Fitting a minibinder to a bacterial ACT domain-containing protein

This site poses a mixed chemical problem: a strand edge offers backbone hydrogen bonds, aromatic rings nearby offer nonpolar surface, and charged and polar groups lie alongside. A 78-residue minibinder meets it with two strands and a helix. All structures and outcomes here are model predictions, untested by experiment.

Target sequence: MAHQVSIFAENKPGRIEKLTRLFTEASINIRAITISSANGFGVIKVLVDQPHEAFEILRSQGIPSYLQEVIAVIMEDLPGGLHRVAEVLAENSINIEDAYGFVVASGKKAILIIQVESQPRAQSVLERNNFQLLTDEEIYKY

Starting binder sequence: GVVIDVIKVDMDDEGNLARVNESLVEVDSLEEAIEEVEEMLEFFREKLEKFKNKPEAVYVLKKYIKRLEKQLNKLKSQ

Predicted complex (target, then binder):
Amino acid sequence: MAHQVSIFAENKPGRIEKLTRLFTEASINIRAITISSANGFGVIKVLVDQPHEAFEILRSQGIPSYLQEVIAVIMEDLPGGLHRVAEVLAENSINIEDAYGFVVASGKKAILIIQVESQPRAQSVLERNNFQLLTDEEIYKY
Amino acid sequence: GVVIDVIKVDMDDEGNLARVNESLVEVDSLEEAIEEVEEMLEFFREKLEKFKNKPEAVYVLKKYIKRLEKQLNKLKSQ
Repeated sequence: MAHQVSIFAENKPGRIEKLTRLFTEASINIRAITISSANGFGVIKVLVDQPHEAFEILRSQGIPSYLQEVIAVIMEDLPGGLHRVAEVLAENSINIEDAYGFVVASGKKAILIIQVESQPRAQSVLERNNFQLLTDEEIYKY
Repeated sequence: GVVIDVIKVDMDDEGNLARVNESLVEVDSLEEAIEEVEEMLEFFREKLEKFKNKPEAVYVLKKYIKRLEKQLNKLKSQ
């Protein structure tokens, strides 16, 4: 299972700059970042190489955040990759609540990060359907 | 047995979140499954009331309450 750091922030200039500066100073590598906004309240989701250390730094700075388990699926960067994952989860009545992806290995592979209604059930379903799931450490080998 | 999703929130007495974990747990009966989910739901609702003035806590707690309510309804419809 991989981990994401979910960070609570107001939608204000400089929030991303502050976060990236903190992680840079701590030698934490950011692989992906996404932002969800609702009613002036933002959730910044970061995929980092050292999620526990990132959380501790944020906590020490008084920045509300938490560690969240996510499913990381590696696949070829070809049309239909997300559809295959979505199809299997739908056949098993598992809703995808959040998803983001990024390309690795010089555009030959992609990593899809998903959050679903039942993380452990989804993990089992995807593994039985021969999807390759990655841990925190494995994500950064690409 | 009956398999349920167990959601554990690591939260201190001030409502500061650290981690949310999910796991599958097998219990002996449907009645036991309903009781376990109801206990989790009561726990999350108590935390939501206690920390209703912390928007980040409210956001996370409401999310998982919604998931637990859905699971409970599914169990009770069997």

Mutations are always in the binder, and the residues they contact are the target's. Each mutant is built on the best design so far and compared with it. Mutations come in groups, so their individual effects remain uncertain.

Problem. Binder D5, on the first strand, hydrogen-bonds to target S118. V20, on the second, rests on Y66 and pairs with the L67 backbone. On the second helix, Y59 touches F8, F41 and V43, and K70 forms a salt bridge with E117. What does D5→I + V20→F + Y59→M + K70→R do?

Solution. It brings a large predicted loss, with no reliable pose. Phenylalanine may crowd the paired strands.

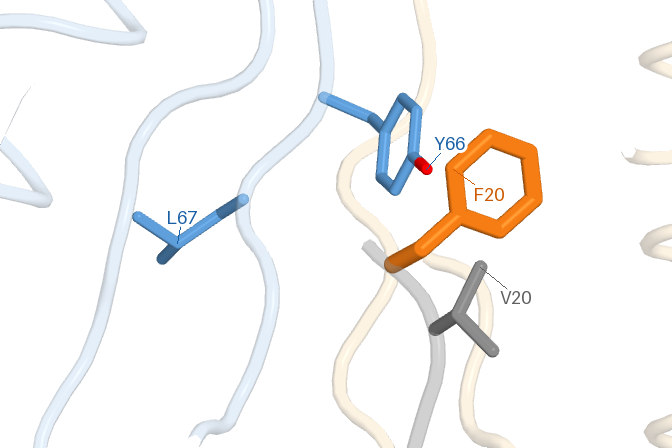
V20→F beside target Y66 and L67, with the old side chain gray, the new one orange and target residues blue. Only one of the repeated predictions is pictured each time, with dashes for its possible hydrogen bonds; the text counts only contacts that most of the models share.

Problem. Binder A18 touches F55 and pairs with L67, S23 grazes P120, and helical R67 bonds to E97, V116 and E117. D5 bonds to S118. How does D5→E + A18→Q + S23→K + R67→Q fare?

Solution. It ranks worse and has no dependable pose. Glutamine at 18 may be too polar for its aromatic surroundings.

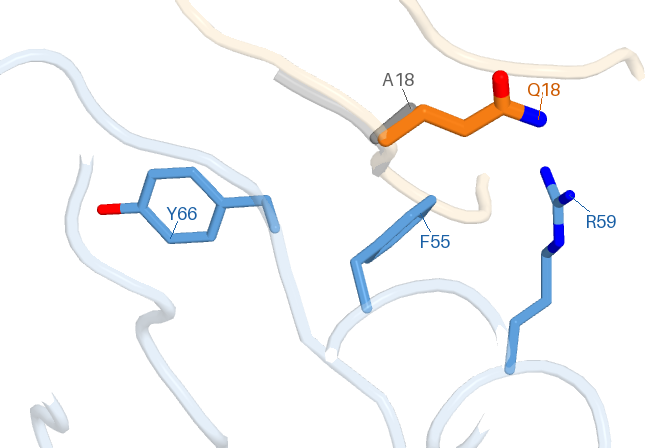
A18→Q near target F55, R59 and Y66.

Problem. Binder L17 lies on Y66, A18 on F55 and R67 against E97 and E117, while K74 makes no lasting contact. What follows from L17→S + A18→M + R67→H + K74→E?

Solution. A predicted gain makes this the best design so far, and all four mutations carry forward. S17 meets F55 and R59, while M18 takes over Y66 and pairs with both S65 and L67. Binder N16 also pairs with S65, and H67 hydrogen-bonds to E117. The longer run of backbone bonds plausibly helps.

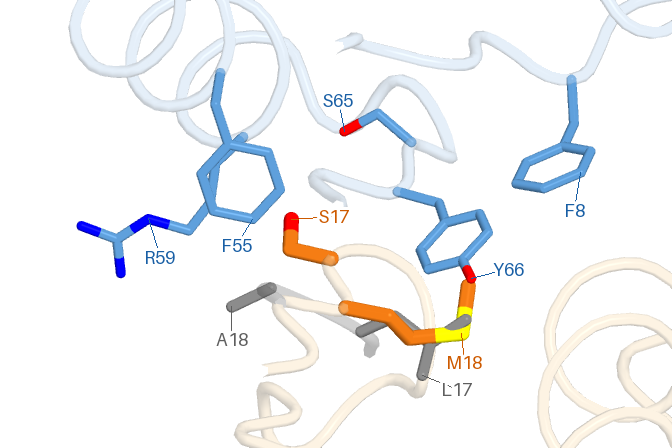
A18→M and L17→S among target F8, F55, R59, S65 and Y66.

Problem. Binder D5 now also forms a salt bridge with R121. E22 bonds to the Q119 backbone, S23 grazes P120, and H67 bonds to E117. Where does D5→N + E22→Y + S23→D + H67→F rank?

Solution. It ranks far worse. N5 keeps S118 but loses R121, and Y22 and F67 both touch E117 without their predecessors' hydrogen bonds. Trading those bonds for rings beside an acid is probably costly.

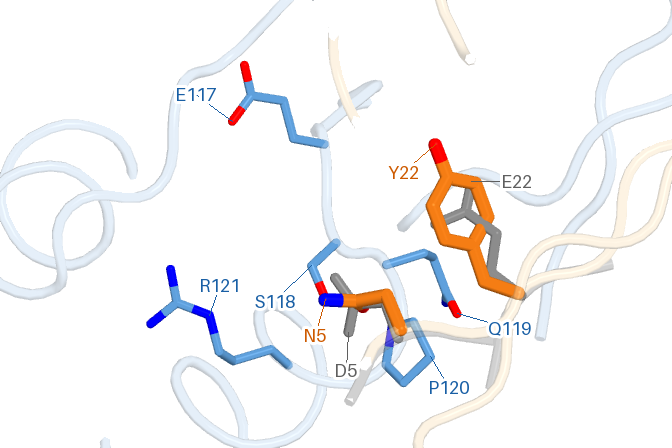
E22→Y and D5→N along target E117 to R121.

Problem. Binder R19 lies on F55 and L67 and bridges to target E56. N21 skims E69, helical Y64 hydrogen-bonds to Y66, and D5 holds S118 and R121. What comes of D5→P + R19→S + N21→D + Y64→L?

Solution. The mutant badly underperforms in silico, and its placement is uncertain. Proline lacks a backbone NH and may disturb the first strand.

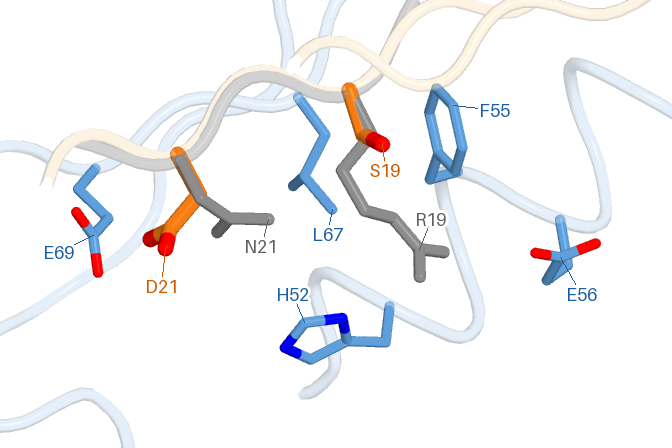
R19→S and N21→D, overlaid on the earlier pose, near target F55, E56, L67 and E69.

Problem. Binder M18 covers Y66, E22 bonds to Q119, L24 rests on P120 and R121, and H67 bonds to E117. How does M18→V + E22→L + L24→I + H67→M compare?

Solution. It is a much poorer predicted binder, without a trustworthy pose. Neither L22 nor M67 can replace the old side-chain hydrogen bonds, which may matter.

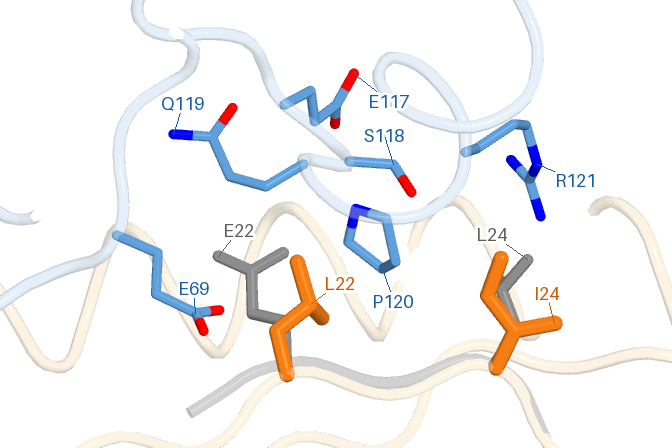
E22→L and L24→I, overlaid on the earlier pose, near target E69 and E117 to R121.

Problem. Binder N21 skims E69, E22 and L24 flank P120, and helical K63 forms a salt bridge with E97. What is predicted for N21→V + E22→Q + L24→F + K63→V?

Solution. The loss is large, and no convincing pose emerges. Valine cannot pair with an acid, and phenylalanine may fit poorly against P120.

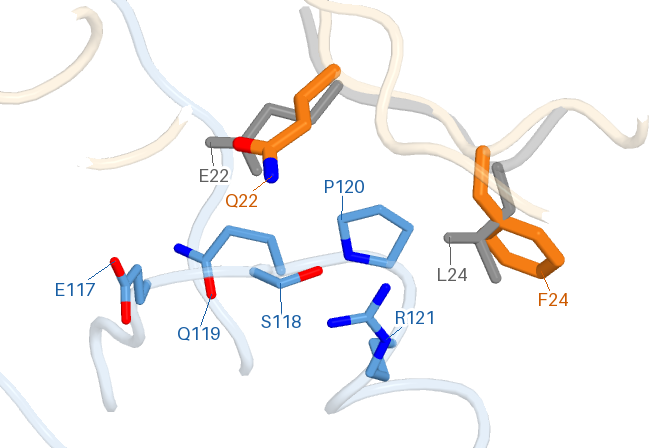
E22→Q and L24→F, overlaid on the earlier pose, along target E117 to R121.

Problem. On the binder helix, Y59 covers F8, A38 and F41, V60 touches F8 and Y66, and Y64 bonds to Y66. D5 holds S118 and R121. What does D5→E + Y59→M + V60→I + Y64→T do?

Solution. It is far inferior by the score. E5 and I60 keep their partners, but M59 retains only F8 and T64 loses touch. Removing both tyrosines probably leaves the aromatic patch poorly covered.

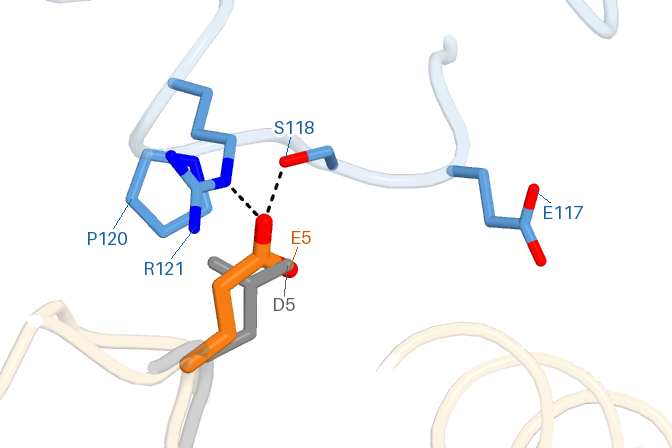
D5→E near target E117, S118, P120 and R121.

Problem. Binder D5 bridges to R121 and R19 to target E56. M18 touches Y66, and helical P55 touches F41. How does D5→L + M18→A + R19→E + P55→K fare?

Solution. It ranks about level and is not kept. L5 lies on S118 and P120, A18 still pairs with the target strand, E19 keeps F55 and L67, and K55 bonds to the G40 backbone. New contacts may offset the lost salt bridges and weakened contact with Y66.

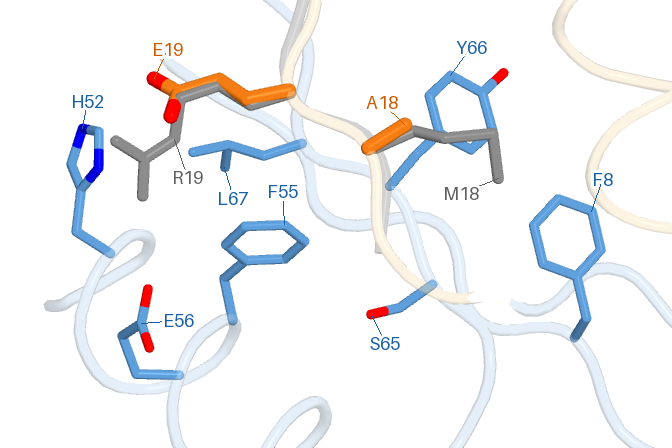
M18→A and R19→E near target F55, E56, S65, Y66 and L67.

Problem. Binder R19 lies on F55 and L67, Y59 covers F8, A38 and F41, and both H67 and K70 bond to E117. What follows from R19→L + Y59→H + H67→I + K70→W?

Solution. This mutant underperforms in silico. L19 keeps its nonpolar contacts, but H59 loses A38, and I67 and W70 only brush E117. Depriving that acid of its polar partners is a likely cost.

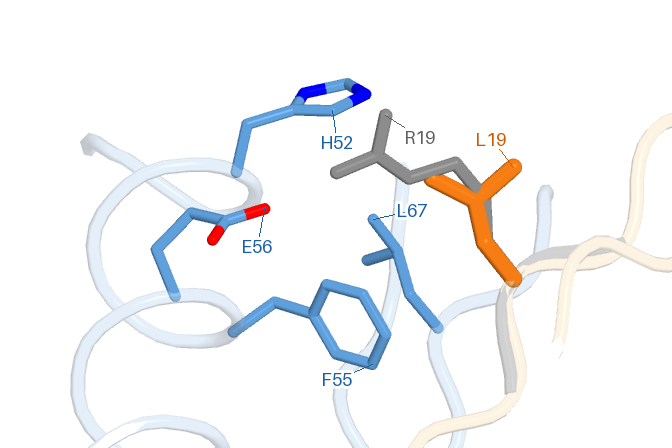
R19→L near target H52, F55, E56 and L67.

Problem. Binder N16, in a loop, touches P64 and pairs with S65. E22 and L24 flank P120, and Y64 bonds to Y66. Where does N16→K + E22→V + L24→E + Y64→F rank?

Solution. It ranks far worse and adopts a different pose. V22 moves to S36, S37, F41 and V43, E24 to A38, and F64 to F8 and F41, while K16 grazes Y66 and L67. Losing the hold around P120 may allow the shift.

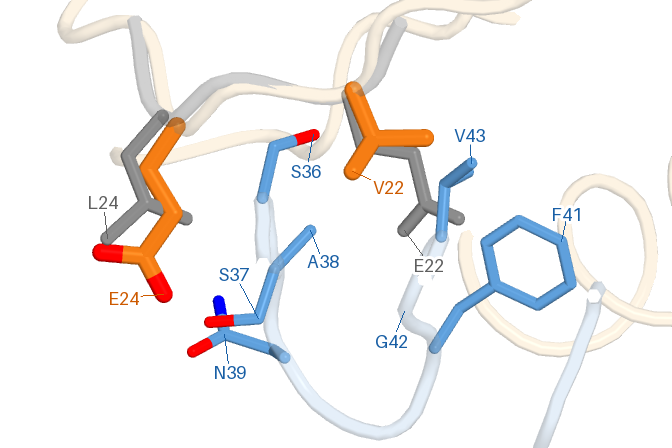
E22→V and L24→E near target S36, S37, A38, F41 and V43, with the earlier binder overlaid on the mutant's pose.

Problem. Binder N16 and M18 pair with S65, R19 bridges to target E56, and P55 touches F41. What comes of N16→K + M18→A + R19→E + P55→K?

Solution. The result is a predicted loss. Backbone pairing survives, but A18 gives up Y66, E19 loses the salt bridge, and K55 only rests on F41. The last three mutations broke even alongside D5→L, suggesting that L5 helps, K16 hurts, or both.

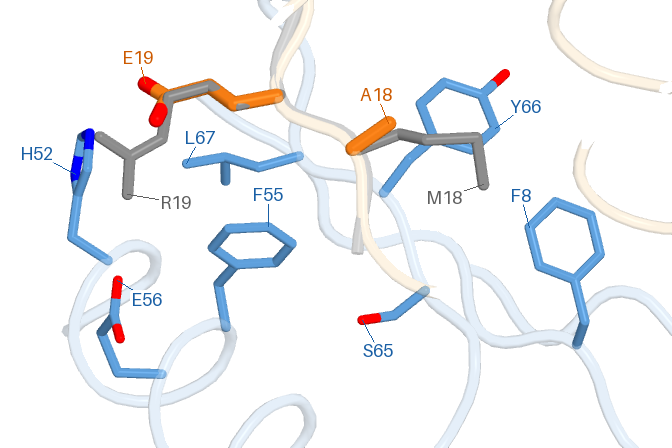
M18→A and R19→E near target F55, E56, S65, Y66 and L67.

Problem. Binder V20 pairs with L67, E22 and L24 flank P120, and K70 bridges to E117. How does V20→K + E22→K + L24→Y + K70→E compare?

Solution. It is much inferior by the score and lacks a credible pose. E70 would face another acid, and K20 would put a charge beside the Y66 ring.

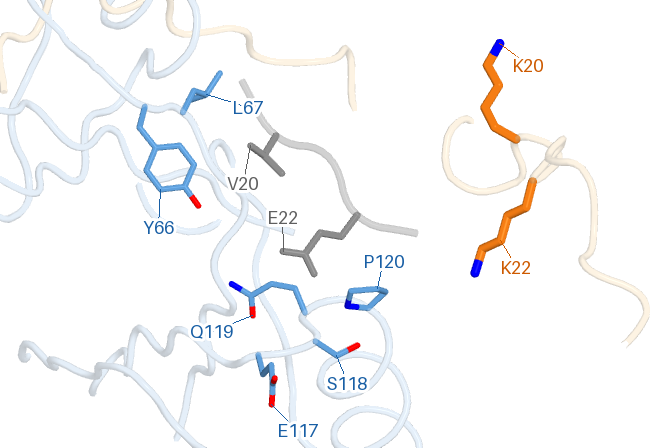
E22→K and V20→K, overlaid on the earlier pose, near target Y66, L67 and E117 to P120.

Problem. Binder N16 touches P64, L24 touches P120 and R121, helical E56 lies on F8 and P64, and Y59 covers F8, A38 and F41. What does N16→I + L24→P + E56→H + Y59→W do?

Solution. The ranking hardly moves, so the best design so far stands. I16 and H56 keep their partners, W59 adds Y66, and P24 retains only P120. Wider aromatic coverage may balance the lost contacts with R121.

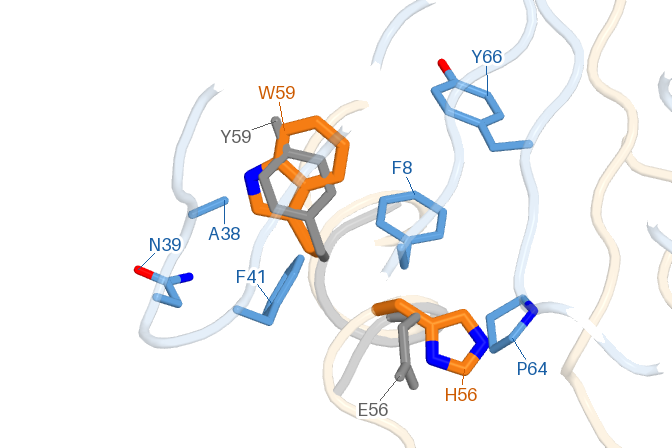
Y59→W and E56→H near target F8, A38, F41, P64 and Y66.

Problem. Binder N16 touches P64, R19 bridges to target E56, V60 sits on F8 and Y66, and Y64 bonds to Y66. How does N16→S + R19→A + V60→E + Y64→W fare?

Solution. The predicted loss is large. S16 loses P64 and A19 the salt bridge, though W64 still bonds to Y66. E60 presses a carboxylate against F8 and Y66, where shedding its water is probably expensive.

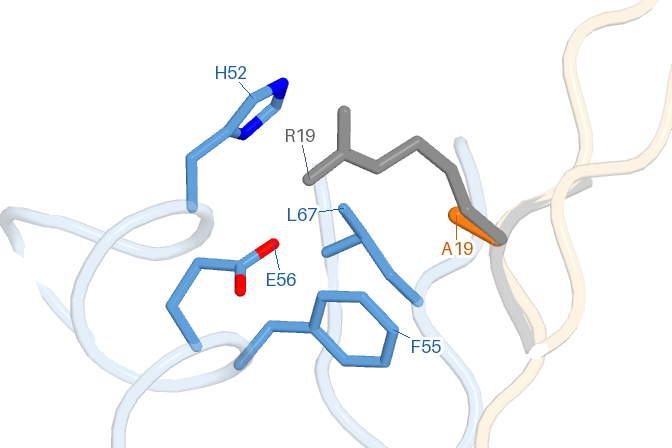
R19→A near target H52, F55, E56 and L67.

Problem. Binder S17 touches F55 and R59, E22 and L24 flank P120, and Y64 bonds to Y66. What is predicted for S17→I + E22→W + L24→D + Y64→W?

Solution. It is a far poorer predicted binder, with no settled pose. A bulky ring and a short acid may both be ill suited to the surface around P120.

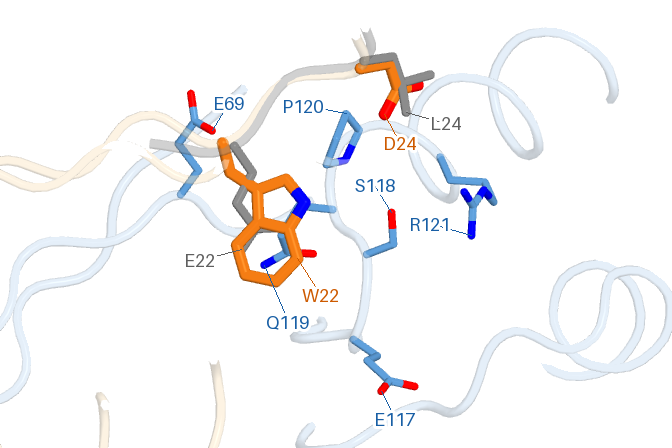
E22→W and L24→D, overlaid on the earlier pose, near target E69 and E117 to R121.

Problem. Binder D5 bridges to R121 and R19 to target E56. Binder P55 touches F41, and binder E56 lies on F8 and P64. Where does D5→L + R19→V + P55→K + E56→L rank?

Solution. It outperforms the best design so far in silico, and all four mutations carry forward. L5 lies on S118 and P120, V19 keeps F55 and L67, and K55 adds F8. L56 spans F8, P64, S65 and Y66, while binder H67 gains a bond to E97. Leucine plausibly suits this aromatic patch better than an acid, and valine favors strands, though no mutation is tested alone.

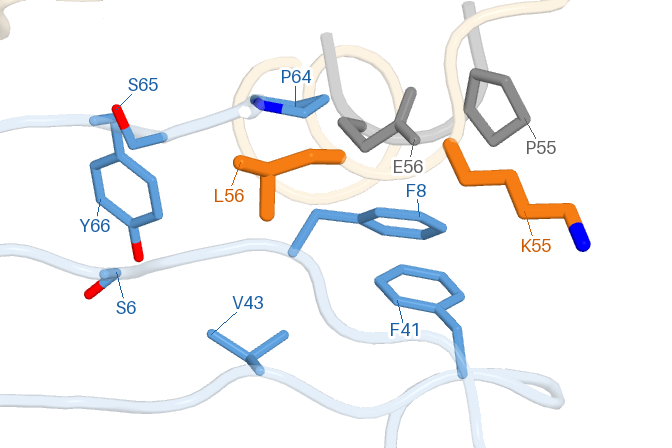
E56→L and P55→K near target F8, F41, P64, S65 and Y66.

Problem. Binder S17 touches F55 and R59, V19 touches F55 and L67, E22 bonds to Q119, and Y59 now covers A38, F41 and V43. What follows from S17→Y + V19→I + E22→Q + Y59→F?

Solution. It ranks worse. Y17 extends to G62, I63 and P64, and I19 and Q22 keep their partners, but F59 loses V43 and binder H67 loses its bond to E117. With contacts both gained and lost, the cause is unclear.

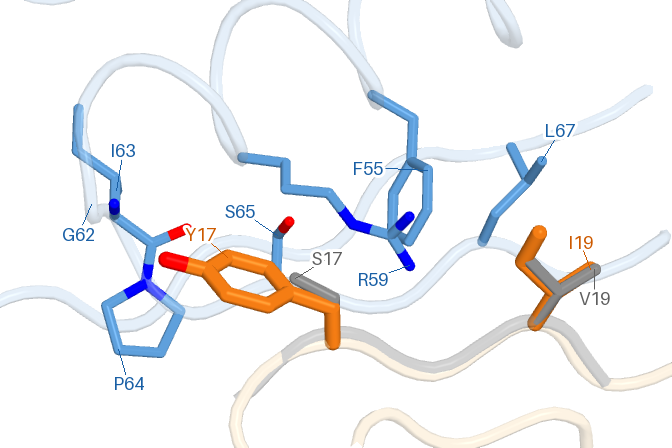
S17→Y and V19→I near target F55, R59, I63, P64 and L67.

Problem. Binder V20 pairs with L67, K55 lies on F8 and F41, Y59 covers A38, F41 and V43, and K70 bridges to E117. What comes of V20→L + K55→L + Y59→D + K70→Y?

Solution. A large predicted loss leaves the pose in doubt. Aspartate at 59 would face nonpolar residues, and tyrosine at 70 cannot form the salt bridge.

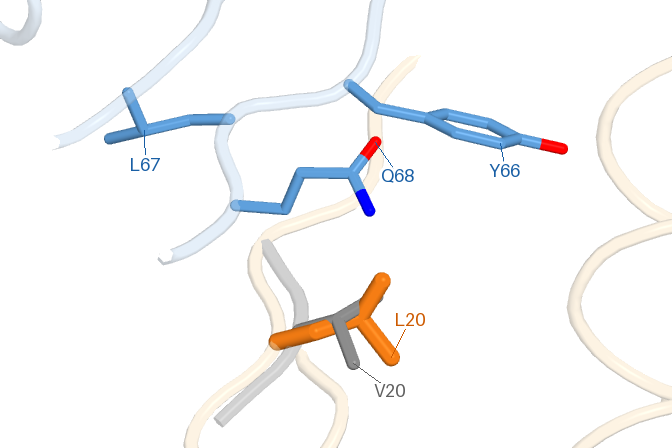
V20→L near target Y66, L67 and Q68.

The best design overall combines L17→S + A18→M + R67→H + K74→E with D5→L + R19→V + P55→K + E56→L. It ranks far better than the start, and its interface is predicted with confidence.

Final binder sequence: GVVILVIKVDMDDEGNSMVVNESLVEVDSLEEAIEEVEEMLEFFREKLEKFKNKKLAVYVLKKYIKHLEKQLNELKSQ

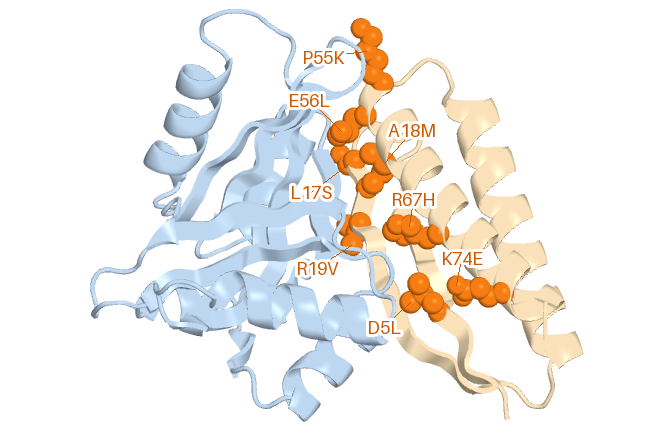
The final complex, with the target pale blue, the binder pale orange and side chains that differ from the start as orange spheres.

The predictions favor a binder whose positions 16, 18 and 20 pair backbone to backbone with target S65 and L67, with methionine at 18 covering Y66 and valine at 19 against F55 and L67. On the binder helix, they favor nonpolar residues at 56 and 60 against Y66, the lysine at 55 along F8 and F41, and tyrosine, or perhaps tryptophan, at 59 over A38 and F41. Binder H67 and K70 supply polar partners for target E97 and E117. Around target P120, the favored arrangement is leucine at 5 and 24, with E22 bonding to the Q119 backbone. Salt bridges from binder positions 5 and 19 appear dispensable.

The predictions argue against acids at binder positions 59 and 60, and against nonpolar or acidic residues facing target E117. Every mutant that replaces binder V20, E22 or Y64 ranks worse, always in company with other mutations, so these are best retained, even though Y64 has no clear contact in the final model.